Side-chain replacements in a minibinder against Pcc1

The target was the transcription factor Pcc1 from Ascodesmis nigricans.

Target sequence: MSAFPHALTVNIPLPSPRLASILSESLAVDEELSPHVHRTFETDDSTLVVRYSATTARMLRVSTNGVFESIKTLLETFQELDVDVLEKDHDA

Starting binder sequence: MISKEQIEKMFRAFAAIQEEIEKHEGAGEITITLQLEEGKPPTLIVRVEDEDEVKIIKINIYN

Folding the sequences together gives this model.
């Protein structure tokens, strides 16, 4: 029996593979909020793939809310900063 | 670069996704795919898998 019987996958399209990768890496830096939730962040081309599993449906909802709020904050920040600086963090 | 319009559509979609998660709270596995197309409202493809049944629901998100 799975310890985390409630599974959710959310596929979120973004305008570029670069932005999807930036979000995936940024979200992955956050610590897991609870031992009742496991979450991973991956990309498939320009799509951010967020996978959750949780011990209860309530914990699944709580974790999803947190991730969505983080994405909202990151996207607003990137828009204000014009992400140019983040894309050119090396001499390429 | 992501536009304000794309961000607004995504935020509306996030709210709708939360509603779908609540609606299908008893399901074992849910897959939600957000579709964003220029000039169209956001669309969700919701796949709900229960014991021996799979449902696929398409939702258009207006305003």
């Amino acid at each position: 029996m799975s310890a985390f019987p409630h599974a959710l996958t959310v596929n979120i399209p973004l305008p570029s593979p670069r932005l999807a990768s930036i979000l995936s890496e940024s979200l992955a830096v956050d610590e897991e909020l609870s031992p009742h939730v496991h979450r991973t962040f991956e990309t498939d081309d320009s799509t951010l793939v967020v996978r959750y599993s949780a011990t209860t449906a309530r914990m699944l909802r709580v974790s999803t809310n947190g991730v969505f709020e983080s994405i909202k904050t990151l996207l607003e920040t990137f828009q204000e900063l014009d992400v140019d600086v983040l894309e050119k963090d090396h001499d390429a | 670069m992501i536009s304000k319009e794309q961000i607004e559509k995504m935020f509306r979609a996030f709210a709708a996704i939360q509603e779908e998660i609540e609606k299908h709270e008893g399901a074992g596995e849910i897959t939600i795919t957000l579709q964003l197309e220029e000039g169209k409202p956001p669309t969700l493809i919701v796949r709900v898998e229960d014991e021996d049944e799979v449902k696929i629901i398409k939702i258009n998100i207006y305003n």

Every structure and binding effect described here was predicted by computation rather than measured.

The first step was Phe11Leu/Glu29Asp. In the binder's first helix, Phe11 lay against target Lys72 and Glu76, while Glu29, in its first strand, grazed target Ala7. Predicted affinity was maintained, and the starting design remained the running best. Leu11 kept only Lys72, Asp29 still grazed Ala7, and binder Glu22 gained a salt bridge to target Arg61. An aromatic ring seemed dispensable at position 11.

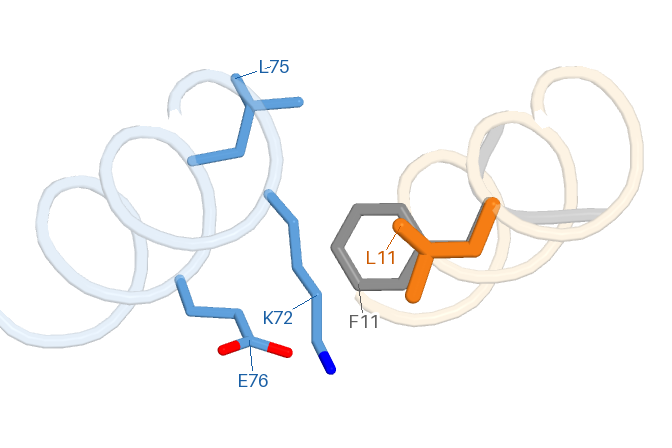
Phe11Leu beside target Lys72, Leu75 and Glu76, with the old side chain gray, the new one orange and target residues blue. Throughout, dashed lines are the polar contacts of just the one model drawn; a bond that most other predictions lack is treated as absent in the text.

Next came Ile7Ser/Gly28Ser. Helical Ile7 rested on target Leu75 and Gln79, and Gly28 paired its backbone with that of target Ala7. Together the replacements improved predicted binding and were carried forward. Ser7 hydrogen-bonded to Gln79 and Ser28 kept the pairing, while binder Phe11 reached Leu75 and binder Ile2 left target Leu19. Serine may have steadied the strand better than flexible glycine, but neither replacement was tested alone.

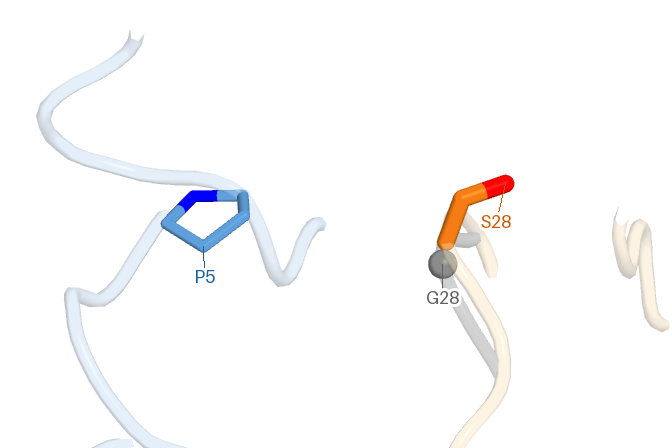
Gly28Ser near target Pro5.

Thr33Asn/Ile57Glu changed two binder strands. Thr33 touched and hydrogen-bonded to target Asn11, whereas Ile57 had no lasting contact with the target. The variant was predicted to bind about as well as the running best and was set aside. Asn33 preserved both interactions, and Glu57 stayed out of the interface. Either small polar residue could apparently partner the Asn11 amide.

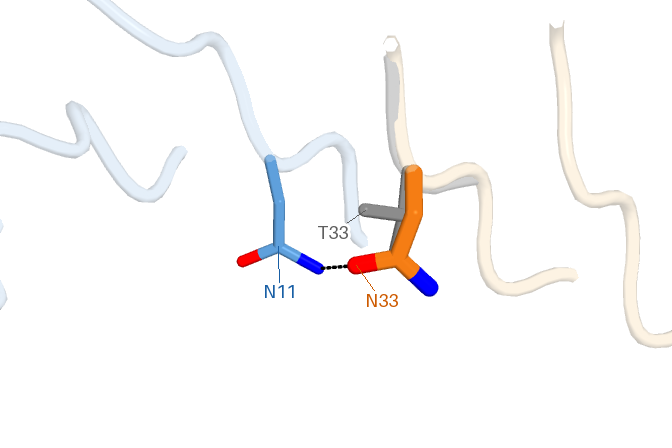
Thr33Asn beside target Asn11.

In Glu22Asp/Leu34Phe, the outgoing glutamate leaned on target Arg61, and the leucine touched target Pro13 while its backbone bonded to target Asn11. The computed verdict was reduced binding, so the pair was dropped. Phe34 added a contact with target Ile12, and Asp22 formed a salt bridge to Arg61 as binder Glu25 lost its own. The ring may have been too bulky beside the paired strands, though the contacts did not establish which replacement hurt.

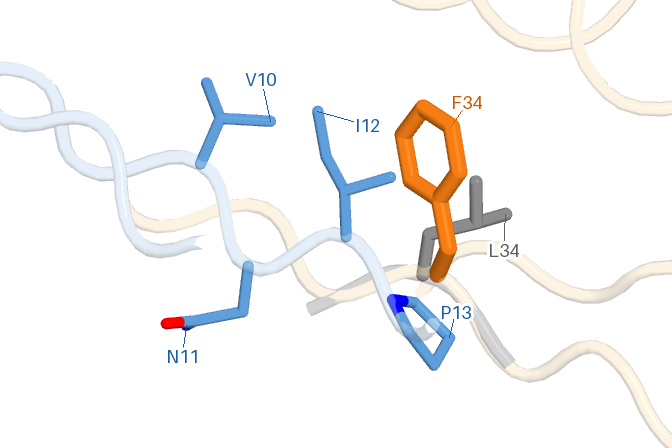
Leu34Phe alongside target Val10, Asn11, Ile12 and Pro13.

Met10Ile altered a helix residue that reached target Ile12, Leu14 and Leu75. Modelled affinity held level, and the running best stood. The shorter, branched Ile10 touched only Ile12, but binder Ile2 regained target Leu19 and binder Gln6 met target Pro15. Those nearby adjustments may have made up for the lost reach.

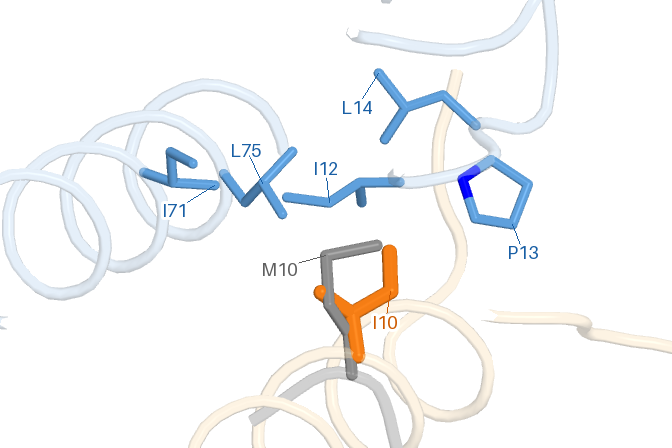
Met10Ile among target Ile12, Pro13, Leu14, Ile71 and Leu75.

Ser7His/Gln18Phe followed, both in the first helix. Ser7 had bonded to target Gln79, and Gln18 lay against target Asn65 and Phe68. In this binder the pair impaired predicted binding and was discarded. His7 kept the bond and added packing against target Leu75 and Gln79; Phe18 held Asn65 but exchanged Phe68 for target Arg61. A large nonpolar ring perhaps suited those polar neighbours poorly, although histidine could also have contributed.

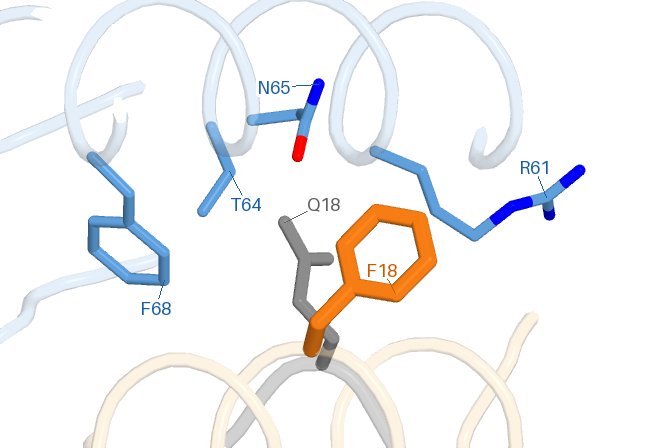
Gln18Phe facing target Arg61, Thr64, Asn65 and Phe68.

The next step was Phe11Tyr/Ile21Pro. Phe11 covered target Lys72, Leu75 and Glu76, while Ile21, farther along the helix, nestled among target Leu8, Arg61 and Thr64. This variant was predicted to bind far worse and was rejected. The binder shifted on the target, leaving Tyr11 against target Phe68 and Pro21 without a stable partner. Binder Ile2, Ser7 and Met10 lost target Pro15, Gln79 and Ile12, respectively. Proline lacks the amide hydrogen a helix relies on, making it the likelier cause, but tyrosine's effect was not isolated.

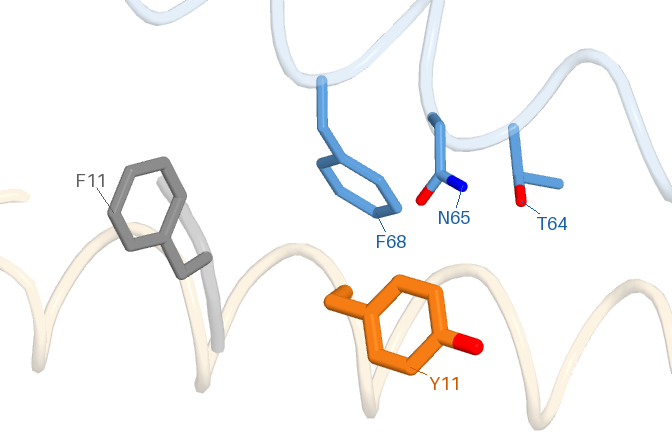
Phe11Tyr near target Thr64, Asn65 and Phe68, with the old binder laid onto the new pose.

Met1Phe/Phe14Arg replaced the terminal methionine, which touched target Leu19 and Phe78, and a mid-helix ring seated among target Ile12, Phe68 and Ile71. The predicted result was greatly reduced binding, and neither was kept. Phe1 only brushed target Pro15. Arg14 retained Phe68 but turned to polar partners, hydrogen-bonding to target Asn65 and forming a salt bridge with target Glu69, while binder Ser7 lost its bond to target Gln79. The new bonds probably could not repay vacating a hydrophobic patch, though the terminal replacement may have shared the blame.

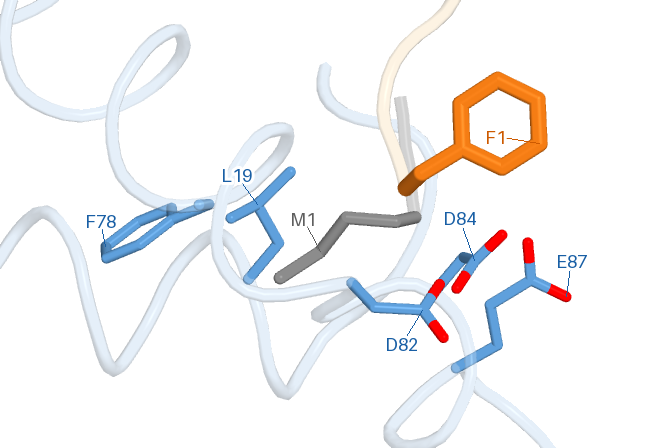
Met1Phe with target Leu19, Phe78, Asp82, Asp84 and Glu87.

Ile21Leu/Leu34Ile exchanged isomers at two sites. Ile21 sat among target Leu8, Arg61 and Thr64, and Leu34 met target Pro13 and the backbone of Asn11. Predicted affinity improved, giving a new running best. Both residues kept their partners, and binder Gln18 slipped off target Phe68, so the contacts did not explain the gain. Leucine generally favors helices and beta-branched isoleucine favors strands, so each may have better suited its own backbone.

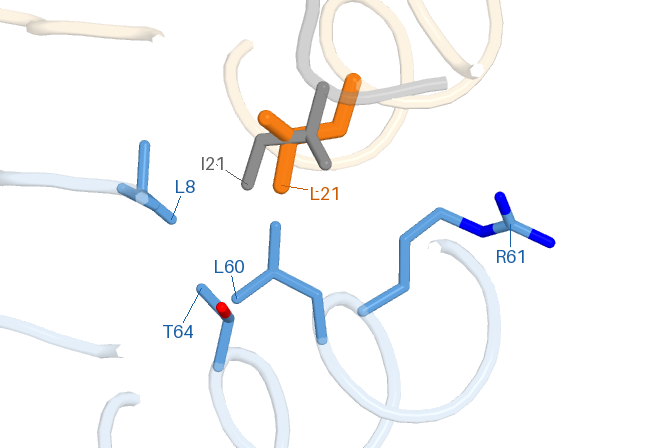
Ile21Leu among target Leu8, Leu60, Arg61 and Thr64.

Met1Ser was then tried alone. In the running best, Met1 now only skimmed target Pro15 and Asp82. The replacement improved modelled binding and was retained. Ser1 hydrogen-bonded to Asp82, binder Ser3 gained a backbone hydrogen bond to target Gln79, and binder Phe14 added target Lys72. A small polar residue probably secured the terminus beside the carboxylate better than a loosely held methionine.

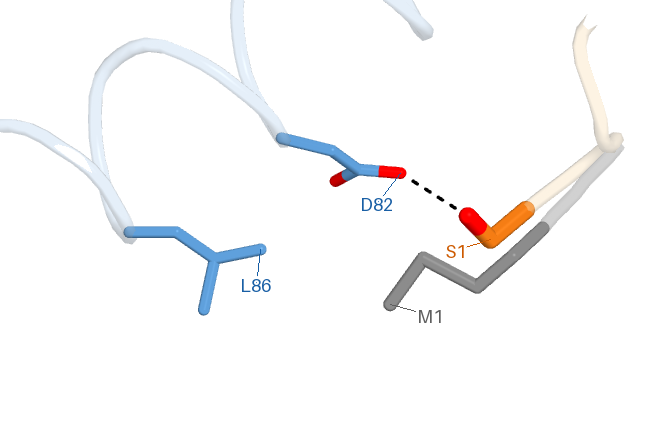
Met1Ser near target Asp82 and Leu86.

Glu25Lys reversed the charge of a loop residue that touched target Ala57 and formed a salt bridge with target Arg61. The variant was expected to bind about equally well and was not adopted. Lys25 kept Ala57, while binder Glu22 took over the bridge. That handover may explain why a positive charge was tolerated near arginine.

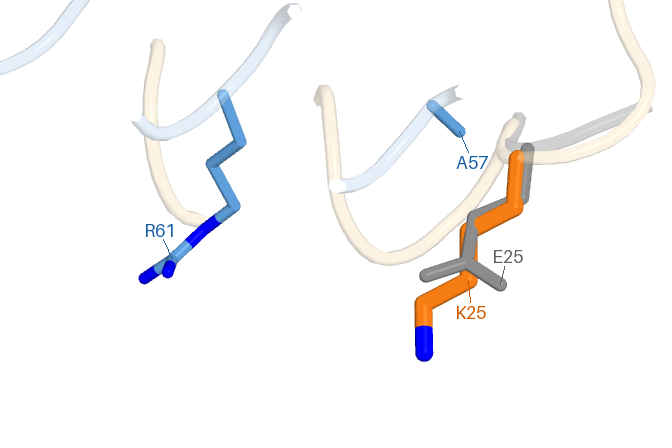
Glu25Lys beside target Ala57 and Arg61.

Ser7Ile/Ile61Val restored the original residue at position 7, where serine bonded to target Gln79, and shortened a third-strand residue outside the interface. The computed verdict was essentially unchanged binding, so the running best stayed. Ile7 again rested on target Leu75 and Gln79, and Val61 remained uninvolved. Binder Ser3, Met10 and Phe11 lost their holds on target Gln79, Leu14 and Leu75, respectively, suggesting that the recovered packing roughly balanced what it displaced.

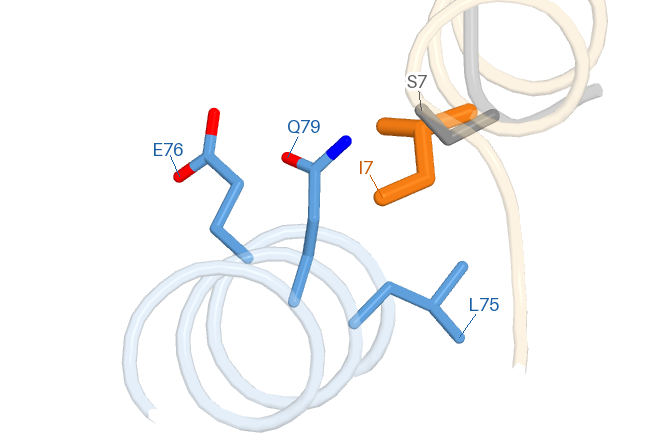
Ser7Ile facing target Leu75, Glu76 and Gln79.

In Met10Ile/Glu22Lys, the methionine had been touching target Ile12 and Leu14, and the glutamate target Arg61. Predicted affinity was maintained, and the pair was left behind. Ile10 again held only Ile12, and Lys22 still lay along Arg61. Binder Ile2 and Ile34 picked up target Leu19 and Ile12, respectively, as binder Phe14 lost target Lys72. The contact at position 22 seemed to depend little on charge.

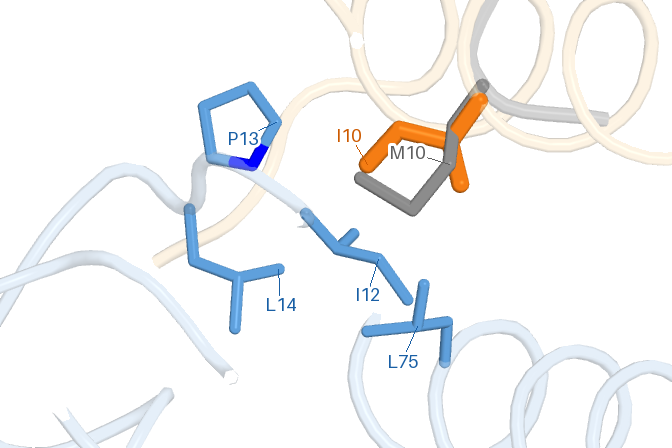
Met10Ile beside target Ile12, Pro13, Leu14 and Leu75.

Glu22Lys/Thr33Asn combined two earlier replacements, at the glutamate beside target Arg61 and the threonine bonded to target Asn11. They had no appreciable effect on predicted binding and were not kept. Both new residues preserved those interactions, while binder Thr31 lost target Thr9 and binder Ile2 gained target Leu19. Both sites again appeared to accept another polar residue of similar reach.

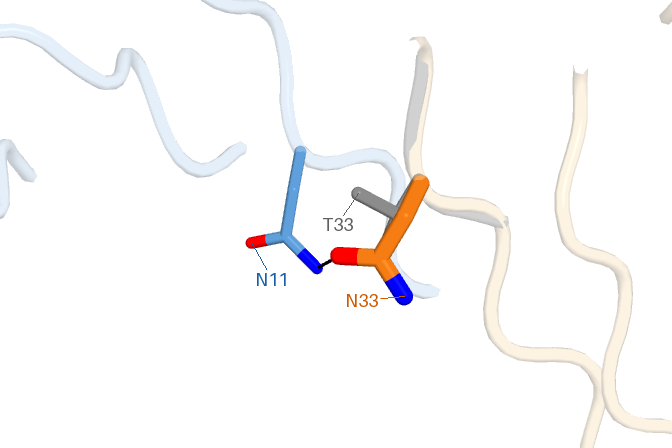
Thr33Asn next to target Asn11.

Ser7Ile/Thr31Ile removed two hydroxyls, from the serine bonded to target Gln79 and from a strand threonine lying against target Thr9. The variant was modelled to bind about as well, leaving the running best in place. Ile7 made the same trade of contacts as before, and Ile31 stayed against Thr9. Their shared branched shape probably let isoleucine stand in for threonine.

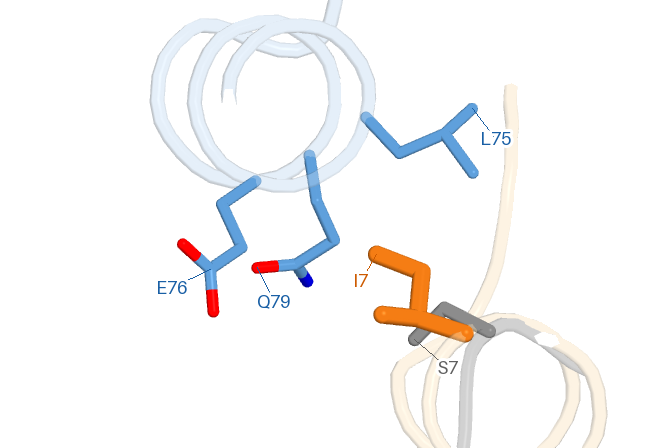
Ser7Ile alongside target Leu75, Glu76 and Gln79.

Ile2Phe/Ile30Tyr introduced two rings. Ile2, in the terminal loop, fitted among target Pro15, Leu75 and Gln79, with a backbone hydrogen bond to Gln79; Ile30 touched target Leu8 and paired with the backbone of target Ala7 and Thr9. The predicted verdict was reduced binding, and the pair was dropped. Phe2 kept its bond but traded packing against Gln79 for target Leu86, while Tyr30 kept the same partners. Extra bulk may have fitted less comfortably at either site, but the contacts gave no clear cause.

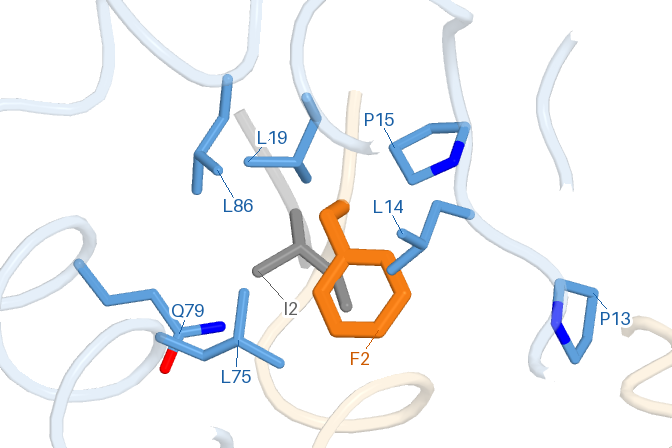
Ile2Phe among target residues including Pro15, Leu19, Leu75, Gln79 and Leu86.

The best design overall carried Met1Ser/Ile7Ser/Ile21Leu/Gly28Ser/Leu34Ile. It was predicted to bind far better than the start, with a confidently modelled interface.

Final binder sequence: SISKEQSEKMFRAFAAIQEELEKHEGASEITITIQLEEGKPPTLIVRVEDEDEVKIIKINIYN

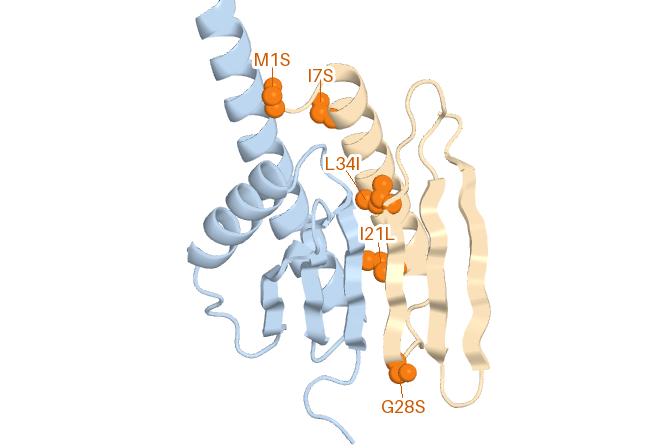
The final complex, with the target pale blue, the binder pale orange and side chains that differ from the start as orange spheres.

The predictions favored a binder that extended the target's sheet and laid a helix beside it. Binder residues 28, 30, 32 and 34 paired with the backbone of target Ala7, Thr9 and Asn11, and the best design had serine at 28 and isoleucine at the others. On the helix, the models favored hydrophobic residues at 10, 11, 14 and 17, against target Ile12, Phe68, Ile71 and Leu75, with leucine at 21 reaching target Leu8. At the terminus they favored serine at 1 for bonding to target Asp82, the only gain traced to a single replacement, next to an aliphatic Ile2.

Binder position 7 accepted serine or isoleucine, 22 and 25 each tolerated charge reversal, and 10, 11, 31 and 33 allowed modest changes. The predictions argued most strongly against variants with proline at 21 or arginine at 14, and less strongly against those with aromatic rings at 2, 18, 30 or 34, although each of these was seen only alongside a second replacement.